# A nanobody against a polymerase beta nucleotidyltransferase domain-containing protein

The target was a polymerase beta nucleotidyltransferase domain-containing protein from Bacteria candidate phyla.

Target sequence: MAKMPQRSNVRKISLFGSRLHGDFSDTSDIDLLLELAEPVGYFELVRMQDYFEESLGEKVDLVEPEALSKYFRSQVLAEAEPIYEG

Starting nanobody, numbered sequentially along the chain: QVQLVESGGGLVQAGGSLRLSCAASERDLGLYTLGWFRQAPGKEREFVAAIQWLTGKTDYADSVKGRFTISRDNNKNTISLQMNSLKPEDTAVYYCAAEELGPTERDEGEYDHWGQGTQVTVSS

All structures and binding outcomes here were computed predictions, not measurements.

## E99L

Under E99L, predicted binding was essentially unaffected. This CDR3 glutamate had only grazed target M1, and leucine found no steady partner. Elsewhere, binder T55 gained packing on target E58, while binder Q52 lost its contacts. The starting design stayed.

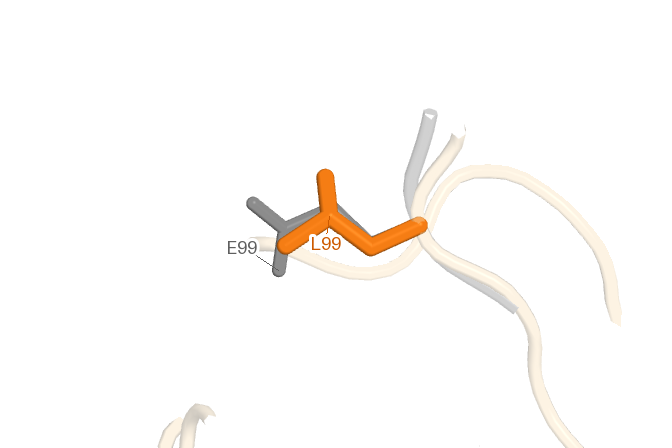
E99L, with no target residue close enough to draw; close-ups show old side chains in gray, new ones in orange and target residues in blue. These views use one predicted model apiece and draw its polar contacts as dashes; only those that persist from model to model count as bonds in the text.

## L54R + L101I

The L54R + L101I change seemed to hurt predicted binding. In CDR2, L54 had rested on target L56 and I83. In CDR3, L101 had packed against target M1 and hydrogen-bonded to Y51 through backbone. The variant could not be placed confidently, so neither substitution could be singled out, and both were dropped.

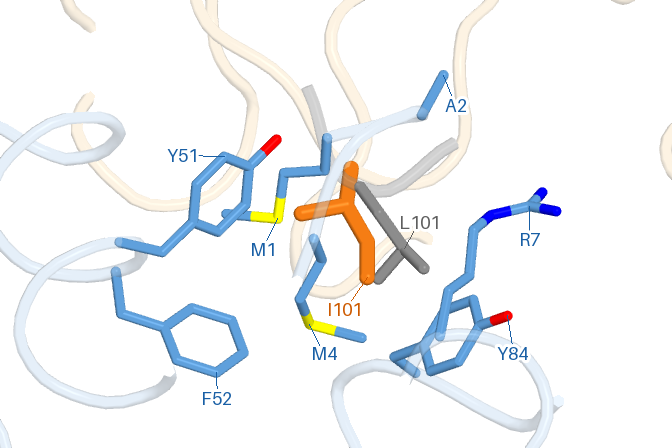
L101I on the earlier pose, near target M1, Y51, F52 and Y84.

## T55Y + L101P

T55Y + L101P made the binder less sticky in the model, again leaving no reliable pose. T55, in CDR2, had only brushed target L56 and E58. Tyrosine's bulk may have been awkward there, or proline may have constrained CDR3 unfavorably. The starting design remained.

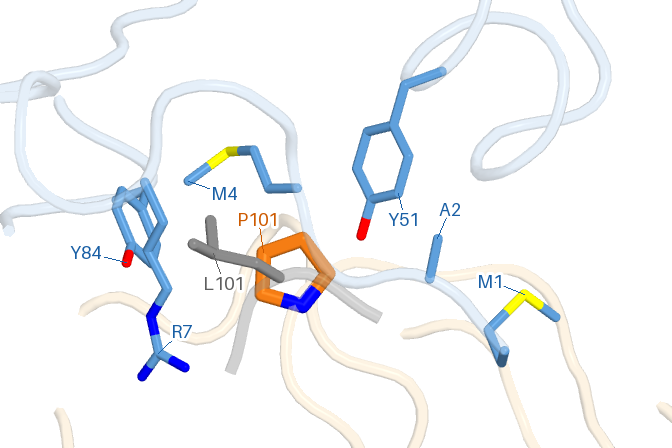
L101P, near target M1, R7, Y51 and Y84.

## L54R + E99D

With L54R + E99D, predicted binding went down, and the pose was uncertain. Both designs containing R54 had now fared poorly, perhaps because a charged side chain did not suit the hydrophobic target L56 and I83. Arginine was never tried alone, however. This pair was discarded too.

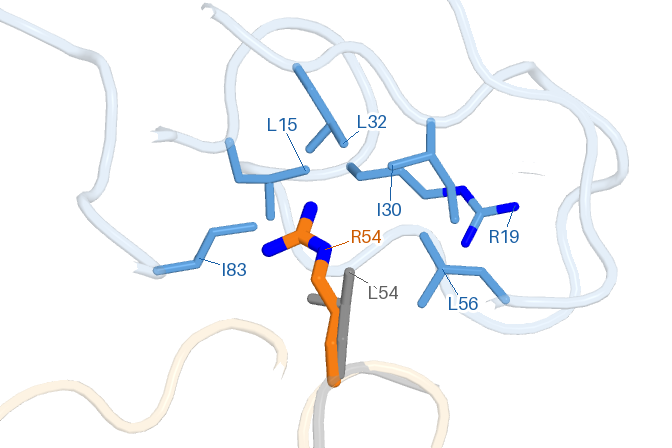
L54R on the earlier pose, near target I30, L56 and I83.

## L101V + E110D

When L101V + E110D was introduced, predicted binding improved. The smaller valine traded leucine's contacts for packing against the aromatic target Y51 and Y84. In CDR3, D110 grazed target M1, where glutamate had held nothing steadily. Binder L31, L54 and T55 also gained packing, though Q52 lost a hydrogen bond. Snugger hydrophobic contact may have helped, but the credit belonged to the pair, which became the best design so far.

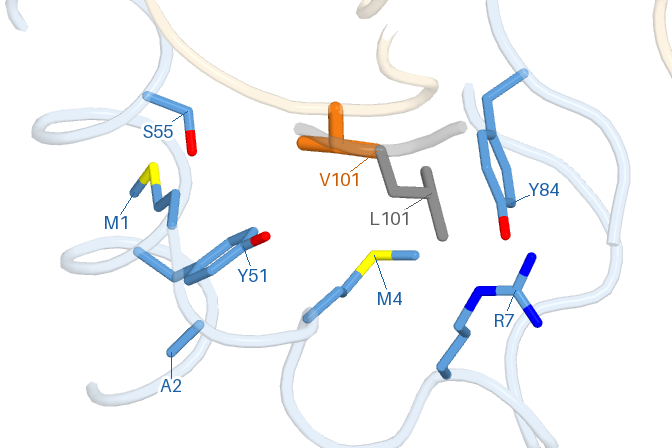
L101V, near target M1, Y51 and Y84.

## P103W

Under P103W, modelled binding was worse. This CDR3 proline had packed on target M1 and S55. Tryptophan kept S55 and added a backbone hydrogen bond to it, but gave up M1, while binder L54 lost target L56. The new bond apparently did not offset the lost packing, and proline stayed.

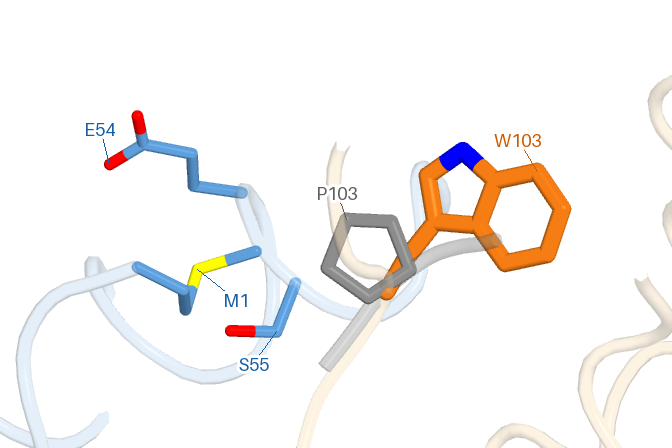
P103W, near target M1, E54 and S55.

## E99P + D110F

The E99P + D110F change appeared to weaken predicted binding. P99 had no lasting contact, while F110 packed on target M1 and made a backbone hydrogen bond to K3. Other binder residues gained contacts too, so the interface did not explain the decline. Neither substitution was kept.

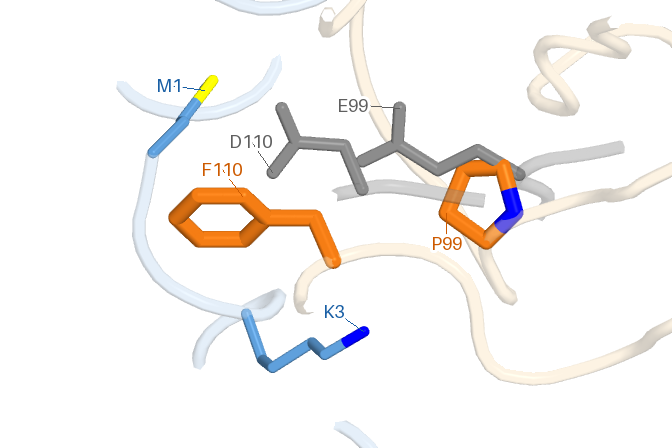
D110F and E99P, with target M1 and K3.

## T55V + T104N

T55V + T104N made the binder stickier in the model. Valine, shaped like threonine but lacking its hydroxyl, kept the packing on target E58 and lost L56. CDR3 position 104 had no steady contact before or after. Elsewhere, some packing disappeared, but binder L31 gained target I13 and a backbone hydrogen bond to I83, and Q52 regained its bond to target S55. The benefit may therefore have been indirect. Both substitutions were carried forward.

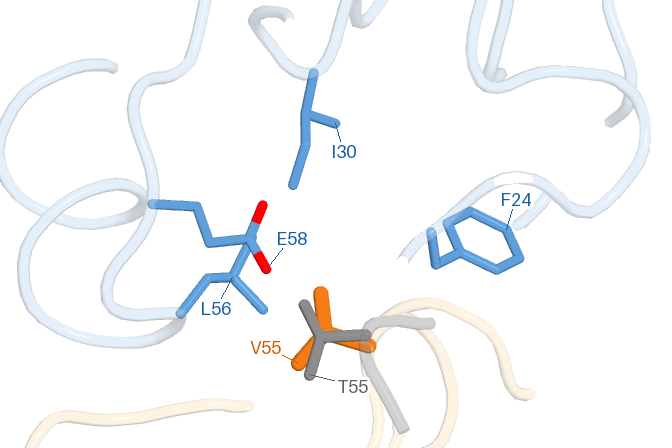
T55V, near target I30, L56 and E58.

## Y32M + E100D

With Y32M + E100D, predicted binding fell. In CDR1, methionine lost tyrosine's light touch on target Y84. In CDR3, E100 had packed on target R7 and Y84, forming a salt bridge with the first and a hydrogen bond with the second. The shorter aspartate retained only the salt bridge. The pair was set aside.

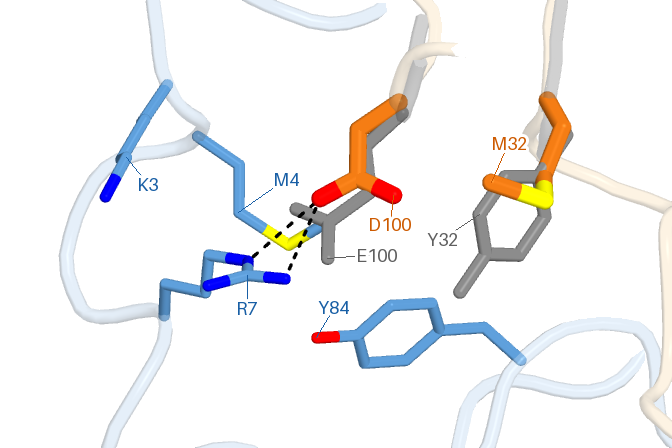
E100D and Y32M, with target K3, M4, R7 and Y84.

## P103W in the T55V + T104N background

When P103W was introduced into the best design so far, predicted binding declined sharply. Proline had been lying against target A2, Y51 and E54, whereas tryptophan lay against M1 and K3. Binder D112 lost its salt bridge to target K3, and V101 lost target F52. The large ring may have displaced CDR3, and it was not kept.

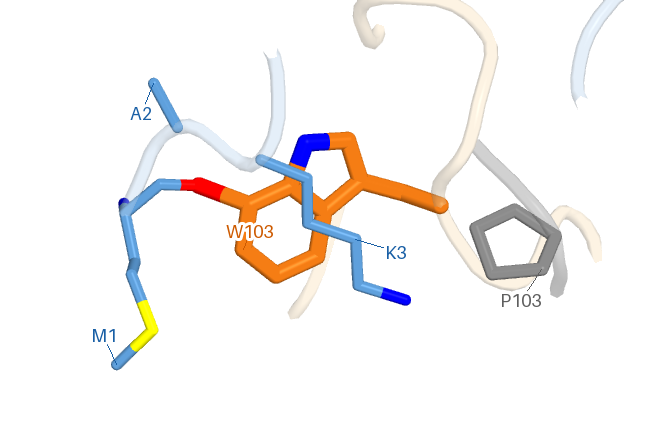
P103W on the new pose, near target M1, A2 and K3.

## E100D + E105P

Under E100D + E105P, predicted binding barely changed. Aspartate lost the hydrogen bond to target Y84, but formed salt bridges with both K3 and R7 and packed on M4, R7 and Y84. In CDR3, P105 gave up only a faint contact with target S55. Binder D112 also paired with target R7, so new charge pairs may have offset the loss. The best design so far stood.

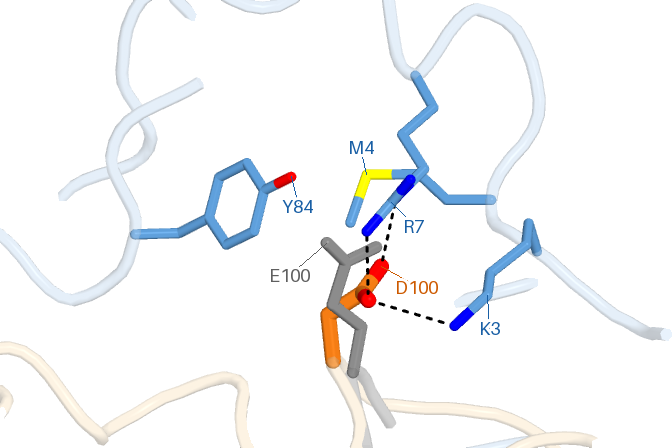
E100D, near target K3, M4, R7 and Y84.

## E100D

The E100D change alone seemed to hurt predicted binding. Aspartate kept the salt bridge to target R7 and packing on Y84, but lost the packing on R7 and the hydrogen bond to Y84. With the charge unchanged, glutamate's extra reach was the likely advantage, and it stayed.

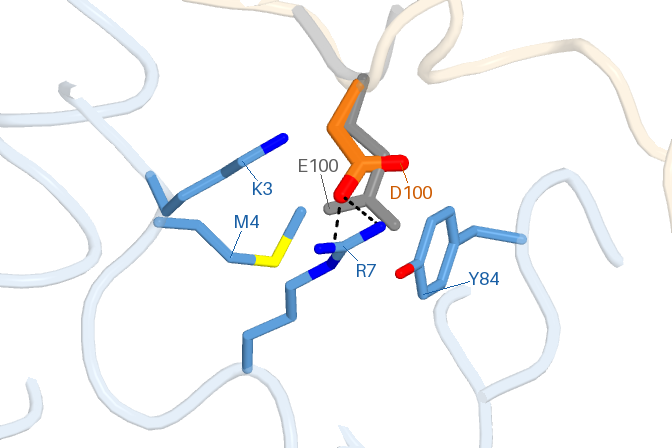
E100D, with target K3, M4, R7 and Y84 drawn.

## D28I

D28I made the binder far stickier in the model. This CDR1 aspartate had packed on target P82 and I83, but sat near the like-charged E85. Isoleucine made no steady contact itself. Instead, binder R27 gained a salt bridge with target E81, and L29 packed on target I83 and Y84. Removing the repulsion plausibly let the loop settle against this acidic strand. This became the best design so far.

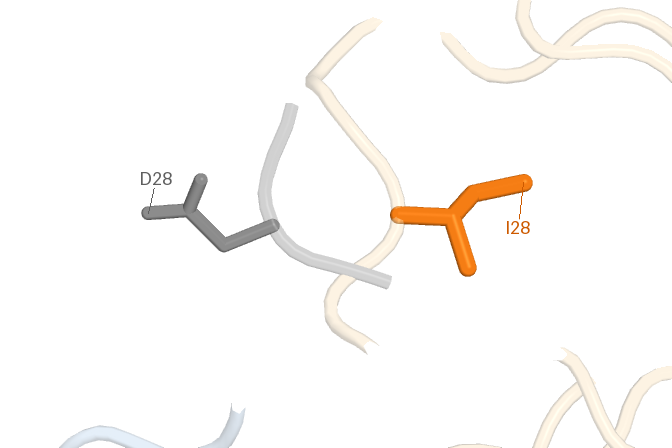
D28I on the new pose, with no target residue close enough to draw.

## E105D + D110E

With E105D + D110E, predicted binding stayed put. D105 lost a glancing contact with target S55, while E110 preserved the backbone hydrogen bond to target K3 and added packing on A2. Side-chain length seemed to matter little for this pair, which was not adopted.

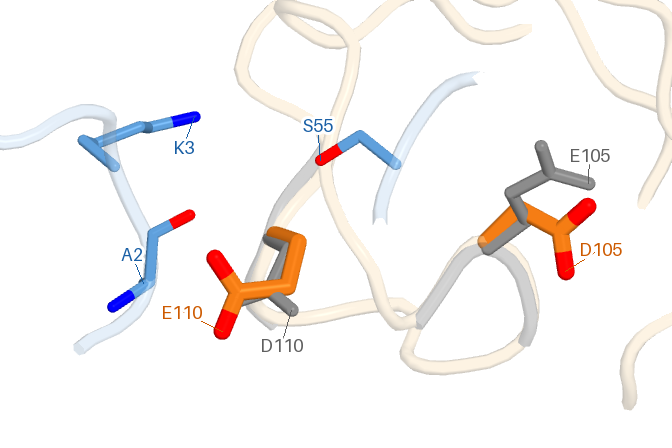
D110E and E105D, with target A2, K3 and S55.

## P103W in the D28I background

When P103W was introduced here, predicted binding held steady. Tryptophan packed on target S55 in place of Y51 and E54. Binder L54, K57 and V101 gained packing, while Q52 and E100 lost hydrogen bonds. Tryptophan's cost evidently depended on the surrounding design, but it offered no advantage, so proline remained.

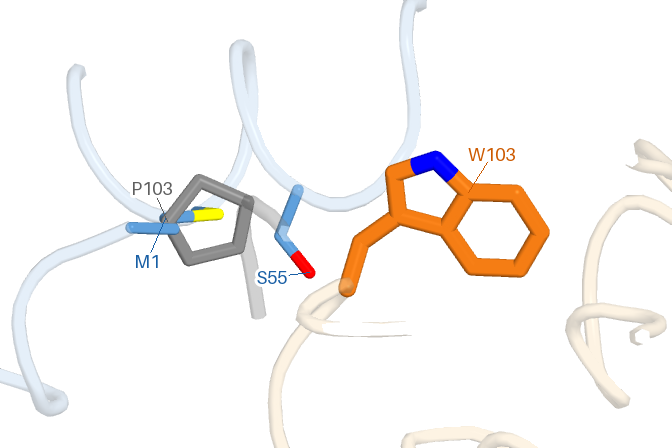
P103W on the new pose, near target M1 and S55.

## E100D + P103W

Under E100D + P103W, modelled binding was about the same. D100 kept only the salt bridge to target R7, and W103 again packed on target S55. Binder V101 lost its backbone hydrogen bond to target Y51 but gained packing on M4 and Y84, which may have compensated. Neither substitution was retained.

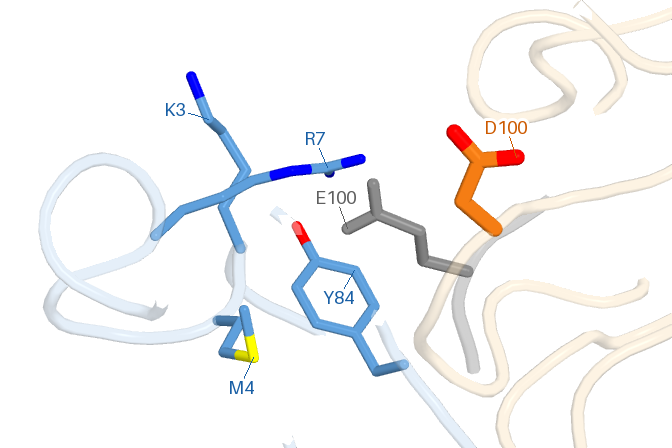
E100D, alongside target K3, M4, R7 and Y84.

## E100D + R106K

The E100D + R106K change appeared to lower predicted binding. Aspartate again lost the packing on target R7 and the hydrogen bond to Y84, while CDR3 position 106 had no steady contact with either side chain. This resembled E100D alone, although a contribution from lysine could not be excluded. The pair was dropped.

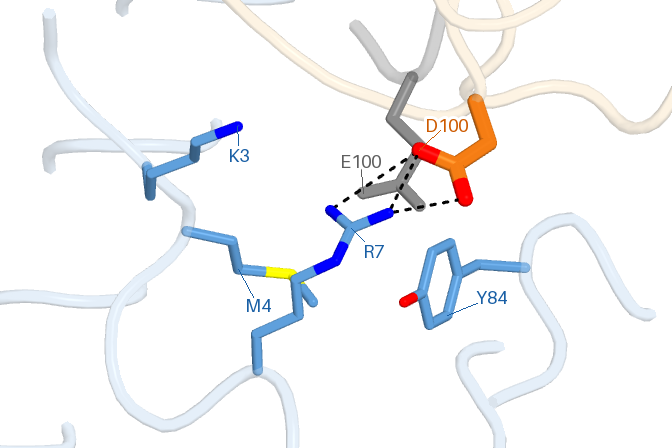
E100D, with nearby target K3, M4, R7 and Y84.

## What this target wanted from a binder

The best design overall combined D28I, T55V, L101V, T104N and E110D. Its modelled interface was confident, and its predicted binding far exceeded the starting design's.

Final sequence: QVQLVESGGGLVQAGGSLRLSCAASERILGLYTLGWFRQAPGKEREFVAAIQWLVGKTDYADSVKGRFTISRDNNKNTISLQMNSLKPEDTAVYYCAAEEVGPNERDEGDYDHWGQGTQVTVSS

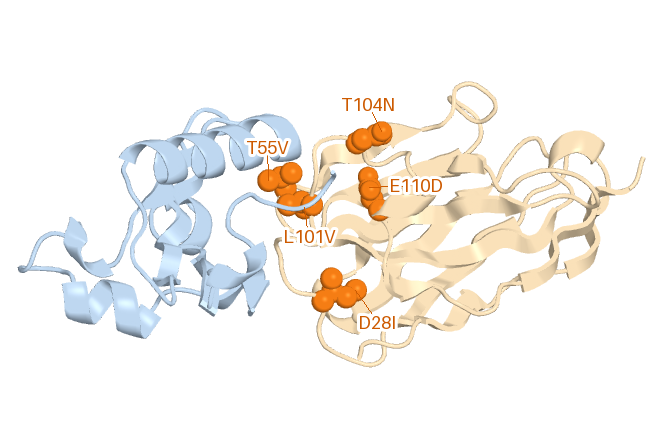
The final complex, with the target in pale blue, the binder in pale orange and the substituted side chains as orange spheres.

The predictions favored hydrophobic side chains at binder positions 29, 31, 54, 55 and 101, covering target I13, F52, L56, I83 and Y84. Backbone hydrogen bonds tied binder G30 and L31 to target I83, while binder Q52 and K57 bonded to the backbone of target S55. Around this core, the charges were complementary: binder R27 met target E81, E100 met R7, and D112 met K3.

The predictions also favored a glutamate at 100, long enough to engage both target R7 and Y84, and a compact proline at 103. Aspartate and tryptophan at those respective positions at best broke even. Arginine at 54 looked unpromising, though it was only tried in pairs. Above all, the predictions favored replacing the aspartate at 28, beside target E85, with an uncharged residue such as isoleucine.